# Reshaping a minibinder for a CoA-binding domain-containing protein

The starting design was a 73-residue helical minibinder, modelled against a CoA-binding domain-containing protein.

Target sequence, possibly one domain of the protein: MEETRPIDGLTDEDIREILTRYKKIALVGASPKPERDANIVMKYLLEHGYDVYPVNPKYEEVLGRKCYPSVLDIPDKIEVVDLFVKPKLTMEYVEQAIKKGAKVVWFQYNTYNREASKKADEAGLIIVANRCMMREHERLLGEK

Starting binder: QRSFWEELSEEEQRVLRAFMRRFFASLKADGRIERVPSEEEMIEYVNQDSEEIREWVEFLLRNHKKGERLRRQ

Here is the predicted structure of the unmutated complex.
Amino acid sequence: MEETRPIDGLTDEDIREILTRYKKIALVGASPKPERDANIVMKYLLEHGYDVYPVNPKYEEVLGRKCYPSVLDIPDKIEVVDLFVKPKLTMEYVEQAIKKGAKVVWFQYNTYNREASKKADEAGLIIVANRCMMREHERLLGEK
Amino acid sequence: QRSFWEELSEEEQRVLRAFMRRFFASLKADGRIERVPSEEEMIEYVNQDSEEIREWVEFLLRNHKKGERLRRQ
């Protein structure tokens, strides 16, 4: 199966700029379980200089960092909201991203929600869709 | 009035053409289509237009502009 198929219309230059410019990440659907994609990606981002704030109402801590019940509870600015939740759950987090003043909503694999994406787009956020922050970072900024 | 394709600027046409080529090339590589449509077939698809096609094209073009603005600053 094709692992990535660009559906967002962004170029490699756009993605590289996002990954270089924006370091404050809310990672929604964070998990302490090491086999979960959310855990693997969070660990990668922390190792590569990103300030990652895990978000999941189920947990108080993930990878040694305080885990927040929502994006709005994070006591720092957030630039990218990185989504690892089922499509049906993304709308509420997109609404939080907009209210928080985020610049990008990033739909990881199998999380895309057309209505949520439209809401973020209409609010002026950049939509990254059907891409993994870790894989794009490896592909575009690898050698770190 | 003019077709939807003709409503787009030359730059918008160029961006959309490039995206559609990549998108359909991906589908062919994945075995979901047997051949990549010609440019004329892609334009005709855009011009058949449902509301769904118009929304999709407009989304792609807006998102592309947001990326350009980010890189421009």

The binder's first helix lay along the target's N-terminal loop, surrounding target R5 with F23, S26, L27 and D30. Its third helix ran past target D8 and the strand residues I126 and I127, forming salt bridges with target helices on either side.

Every structure and outcome here was computed, and none was measured in the lab. Each design was made from the current lead, the best sequence up to that point, and all swaps refer to binder residues.

## 1. E55→P/L60→S

In the third helix, binder E55 formed a salt bridge with target R114, and binder L60 rested against target D8. Replacing both lowered predicted affinity.

The proline had no lasting contact, and the serine only grazed the target loop, though binder H64 gained a hydrogen bond to target D14. Lost charge pairing, lost packing or proline's strain on a helix could each have contributed.

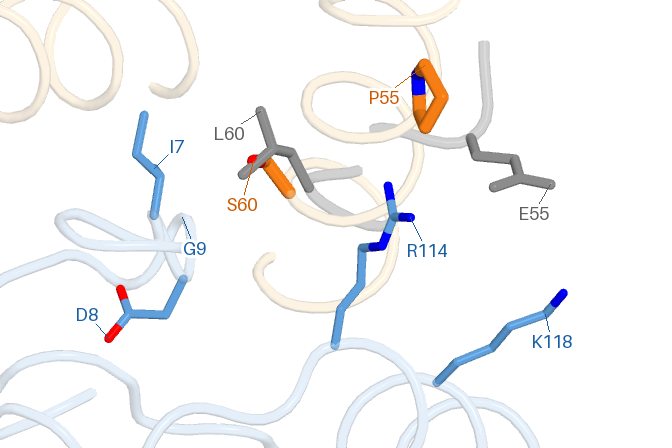
E55→P/L60→S near target I7, D8, G9, R114 and K118, with old side chains in gray, new ones in orange and target residues in blue. Dashes in these pictures mark polar contacts in a single prediction; some don't hold up in repeat predictions, and the text doesn't count them.

## 2. E55→K/F59→R

This design reversed the charge facing target R114 and replaced binder F59, whose ring lay against target D8, D121 and I127. It came out behind in the prediction.

The lysine sat near the positive target K118, while the arginine merely brushed target R114 and D121. Adding positive charge beside basic residues was plausibly costly, as was losing the ring's packing, but the effects were not separated.

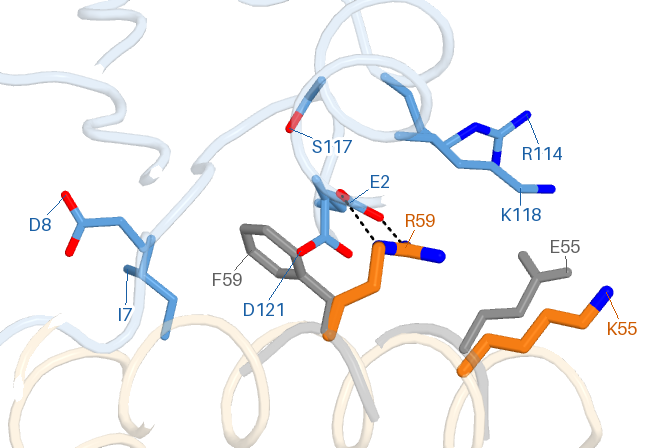
E55→K/F59→R with target residues including D8, R114, K118 and D121.

## 3. L60→K

The binder leucine against target D8 became a lysine, with no accompanying swap. The calculation disfavored it.

The lysine hydrogen-bonded to the backbone of target I7 and touched target G9. These contacts apparently did not make up for the leucine's fit against target D8.

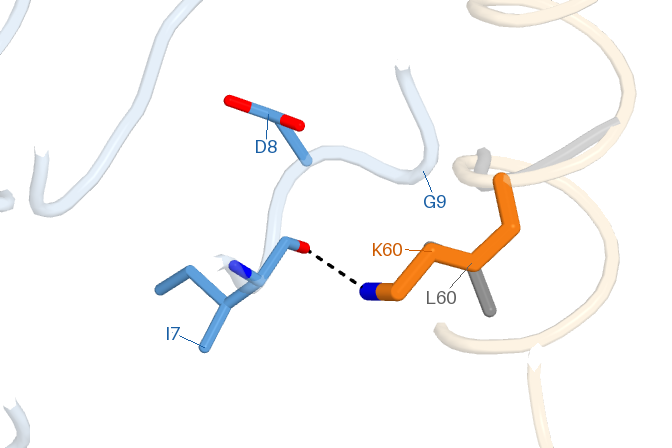
L60→K beside target I7, D8 and G9.

## 4. G67→N

Binder G67, a third-helix glycine in faint contact with target D14, became asparagine. Predicted affinity was far lower.

The new side chain pressed against target D14 and I126, and binder H64 gained a hydrogen bond to target D14. However, binder N63, L70 and R71 lost packing against target L10, I18 and D14, respectively. Extra bulk here probably kept the helix from seating closely.

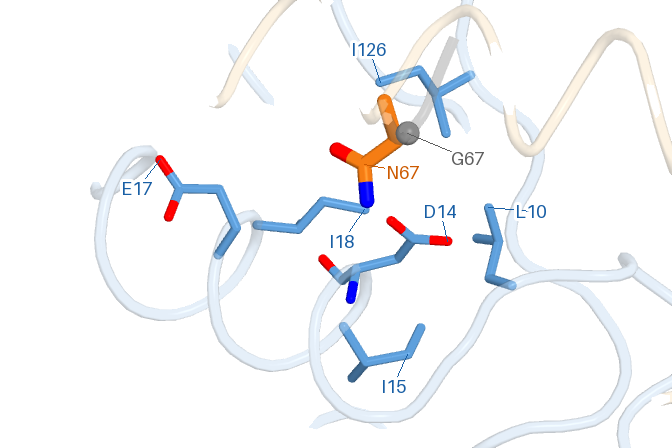
G67→N amid target residues including L10, D14, I18 and I126.

## 5. R22→Q

On the first helix, binder R22 only skimmed target L10. Swapping it for glutamine left predicted binding about the same.

The glutamine made no persistent contact, suggesting that this position contributed little. The starting design remained the current lead.

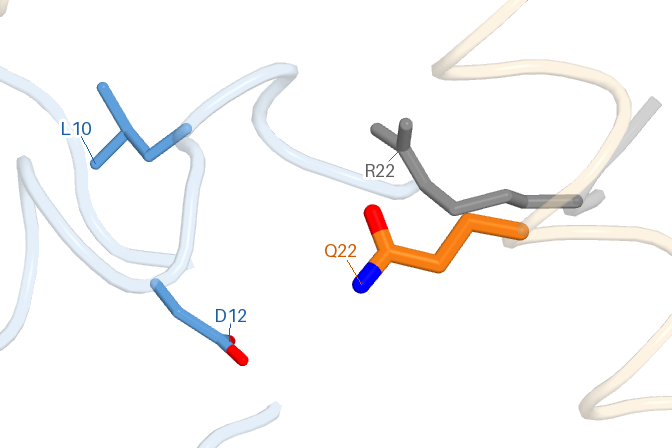
R22→Q with target L10 and D12.

## 6. N63→F

Binder N63 hydrogen-bonded to the backbones of target D8 and I127 and packed against target L10 and I127. A phenylalanine in its place was predicted to impair binding severely.

The modelled placement was too uncertain to read contacts from. Most likely, the small amide served as a bridge between the target's loop and strand, a job that a bulky ring without hydrogen-bonding groups could not do.

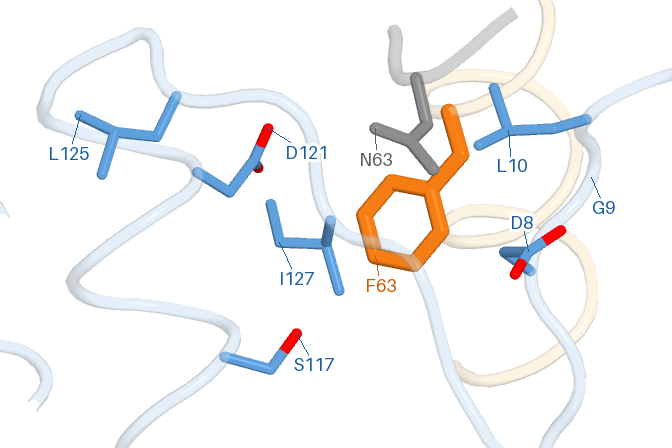
N63→F with target residues including D8, L10 and I127.

## 7. W56→F

Binder W56, in the third helix, had no consistent contact with the target. With phenylalanine there, the design came out ahead in the prediction and became the current lead.

The smaller ring packed against target I7, while binder F19 lost its contact with target G9. Phenylalanine seems to have fitted beside the nonpolar isoleucine in a way that tryptophan had not.

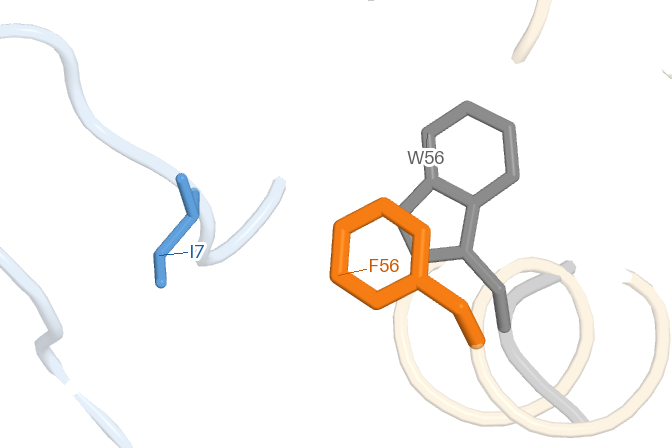
W56→F beside target I7.

## 8. R22→Q/K66→R

Binder R22 by now had no regular target partner. Binder K66 formed a salt bridge with target D121, hydrogen-bonded to the backbones of target D121 and L125, and touched target G124 and I126. Swapping them for glutamine and arginine raised predicted affinity, and both swaps joined W56→F in the current lead.

The glutamine stayed out of the interface, the arginine kept the lysine's interactions and added packing against target D121, and binder H64 gained a hydrogen bond to the backbone of target G9. Since R22→Q alone had been neutral on the starting design, K66→R was the likelier contributor. Arginine's broad, flat charged group may have better suited this cluster of carboxylate and backbone oxygens.

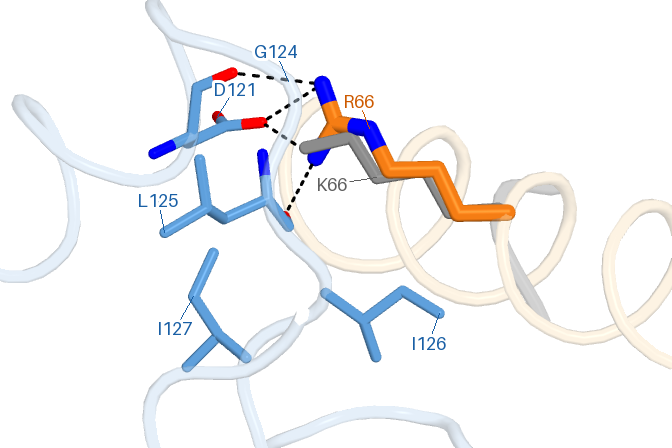
K66→R with target D121, G124, L125, I126 and I127.

## 9. S26→N

Binder S26, in the first helix, both touched and hydrogen-bonded to target R5. Asparagine there was predicted to destabilize the complex.

It still touched target R5, but without the hydrogen bond. Binder F23 also lost hold of that arginine, and at target G9, the bond from binder H64 disappeared while packing from binder F19 returned. Serine's short hydroxyl probably helped position the arginine against the helix.

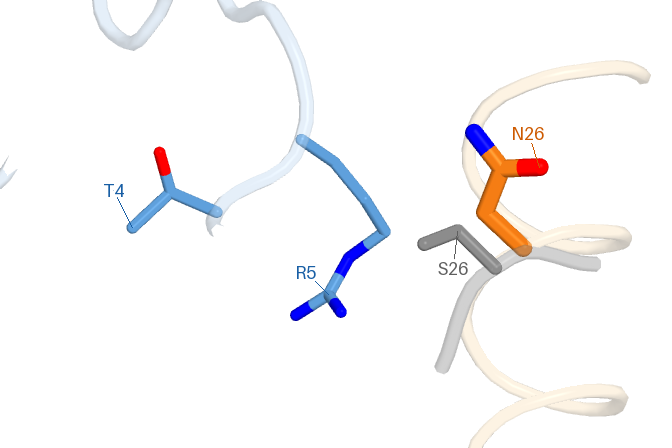
S26→N next to target T4 and R5.

## 10. S26→N/F59→Q

The same swap at target R5 was paired with a glutamine for binder F59, the ring against target D8, D121 and I127. This design fell far behind in the prediction.

The glutamine hydrogen-bonded to target S117 and still touched target D121. Target R5 lost its hydrogen bond to binder position 26 and its packing with binder F23 and L27. That loosening may explain part of the drop, though this design alone could not apportion it.

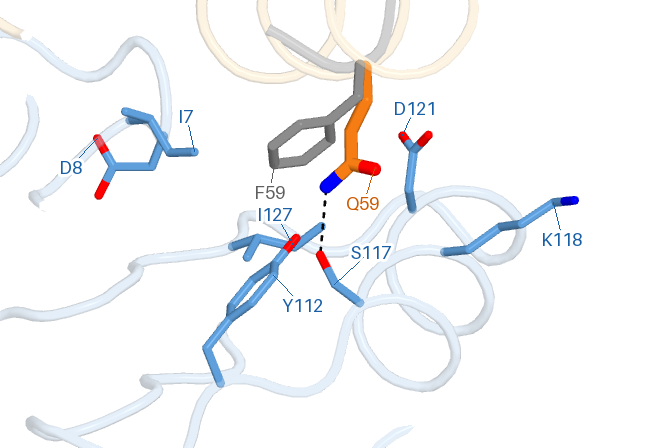
F59→Q, one swap of the pair, with target residues including D8, S117, D121 and I127.

## 11. F59→Q

Next, the same ring was replaced with glutamine while binder S26 stayed in place. Predicted affinity was essentially unchanged, and the swap was not kept.

The glutamine gave up target D8 but packed against target D121 and I127 and hydrogen-bonded to target S117, apparently an even trade. Read with designs 9 and 10, this suggested that a swap tolerated alone could become costly once the grip on target R5 had loosened.

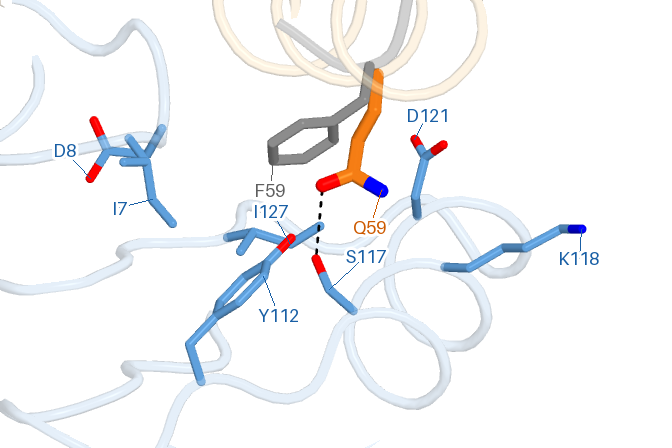
F59→Q with target residues including D8, S117, D121 and I127.

## 12. L60→V

Binder L60, resting on target D8, was shortened to valine. The swap was predicted to impair binding.

Valine scarcely reached target I7, D8 and G9, and binder F56 lost its packing against target I7, although binder F19 and N63 gained contacts on the same loop. With lysine also disfavored, and serine part of a disfavored pair, the position seemed to need leucine's combination of reach and nonpolar shape.

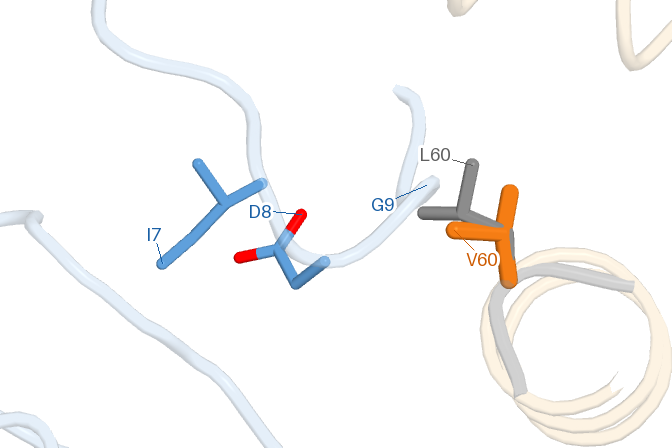
L60→V beside target I7, D8 and G9.

## 13. Q13→K/E39→D

Binder Q13 in the first helix and E39 in the second had no stable target contacts. Changing them to lysine and aspartate made no appreciable difference to the calculation, so the current lead stood.

Neither new residue engaged the target, which probably explains the tolerance. Binder D30 picked up a contact with target E3, without evident benefit.

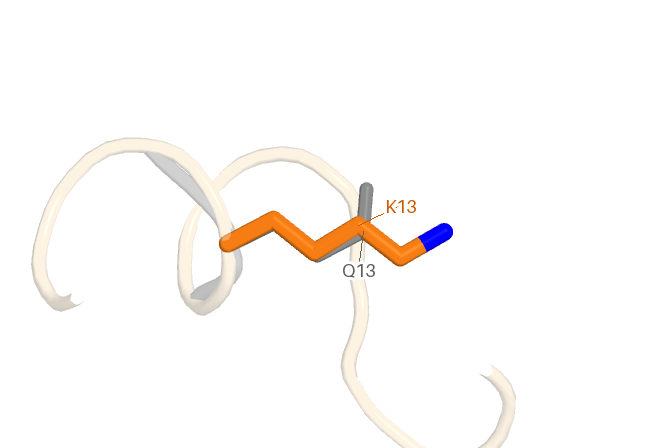
Q13→K, with no target residue near enough to draw.

## 14. I33→V

Binder I33, a loop residue outside the interface, was trimmed to valine. The design came out about level in the prediction and was not carried forward.

The valine likewise stayed clear of the target, and the loop apparently accommodated the loss of a methyl group.

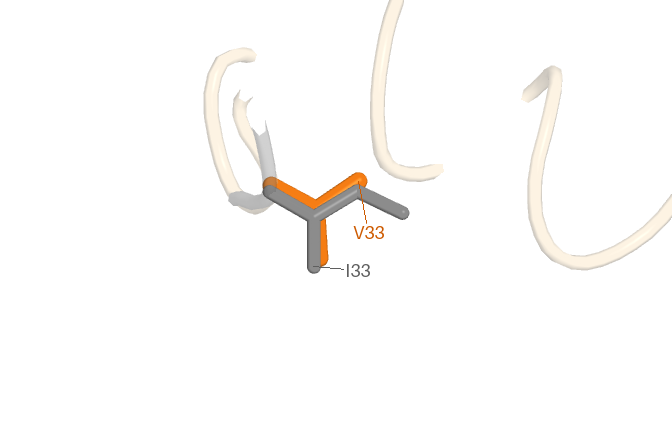
I33→V, with no target residue in drawing range.

## 15. S26→N/E68→R

Binder S26, the hydrogen-bond partner of target R5, again became asparagine, while binder E68, at the fringe of target D14, became arginine. The calculation disfavored the pair.

The new arginine also only grazed target D14. The asparagine had no lasting contact, binder F23 and L27 came away from target R5, and binder F19 shifted from target I7 to G9. Given design 9, S26→N could have accounted for the decline, leaving the effect of E68→R unresolved.

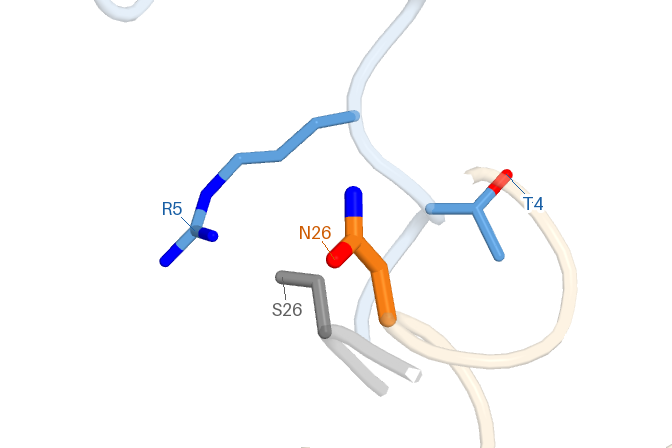
S26→N, one swap of the pair, with target T4 and R5.

## 16. I53→A

Binder I53, a third-helix residue with no sustained target contact, was cut back to alanine. Predicted affinity was lower.

The alanine had no such contact either, so the interface offered no explanation. The isoleucine may have supported the binder's own fold.

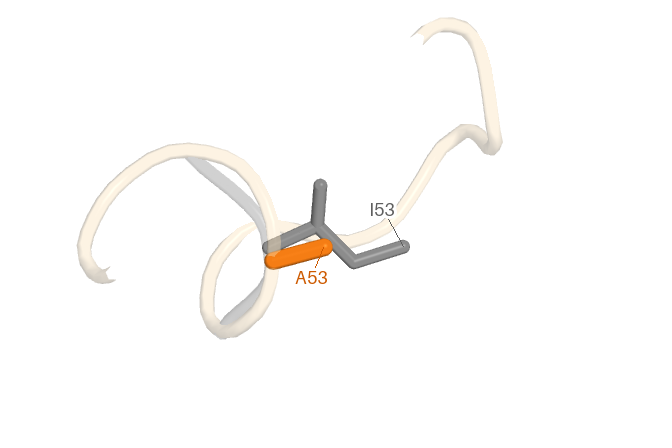
I53→A, with no target residue close enough to show.

## The final design and what the target wants

Design 8, carrying R22→Q/W56→F/K66→R, was the best overall. It finished far ahead of the start in the prediction, with a confidently modelled interface.

Final binder: QRSFWEELSEEEQRVLRAFMRQFFASLKADGRIERVPSEEEMIEYVNQDSEEIREFVEFLLRNHKRGERLRRQ

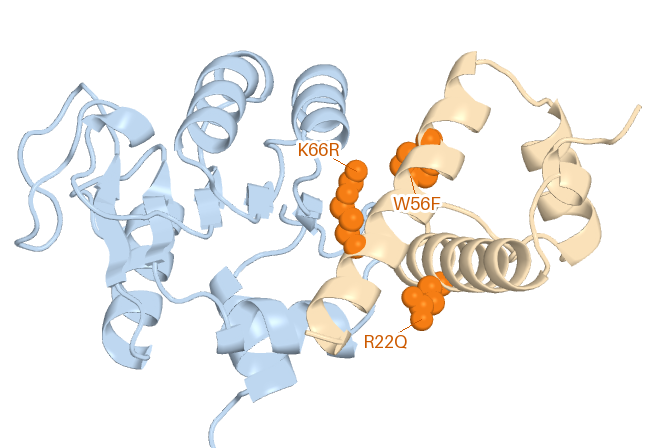
The final complex, with the target in pale blue, the binder in pale orange and the side chains from R22→Q/W56→F/K66→R as orange spheres.

The predictions favor a binder that holds both the target's N-terminal loop and the stretch from target D121 to I127. At target R5, that means a small hydrogen-bonding serine at binder position 26, flanked by nonpolar F23 and L27 and acidic D30. Target I7 suits phenylalanines at binder positions 19 and 56, and target D8 suits a leucine at binder position 60.

Along the binder's third helix, the favored pattern includes a backbone-bridging asparagine at 63, glycine at 67 and, probably, arginine over lysine at 66. Position 59 accepts phenylalanine or, with binder S26 intact, glutamine. Binder E55, R62 and R71 supply salt bridges and L70 packs broadly, though none was varied alone.

The calculations argue against added bulk at binder positions 63 and 67, asparagine at 26, shorter or charged residues at 60, and positive charges placed together at 55 and 59. Away from the interface they tolerate the modest swaps tried at 13, 22, 33 and 39, but disfavor trimming I53 to alanine.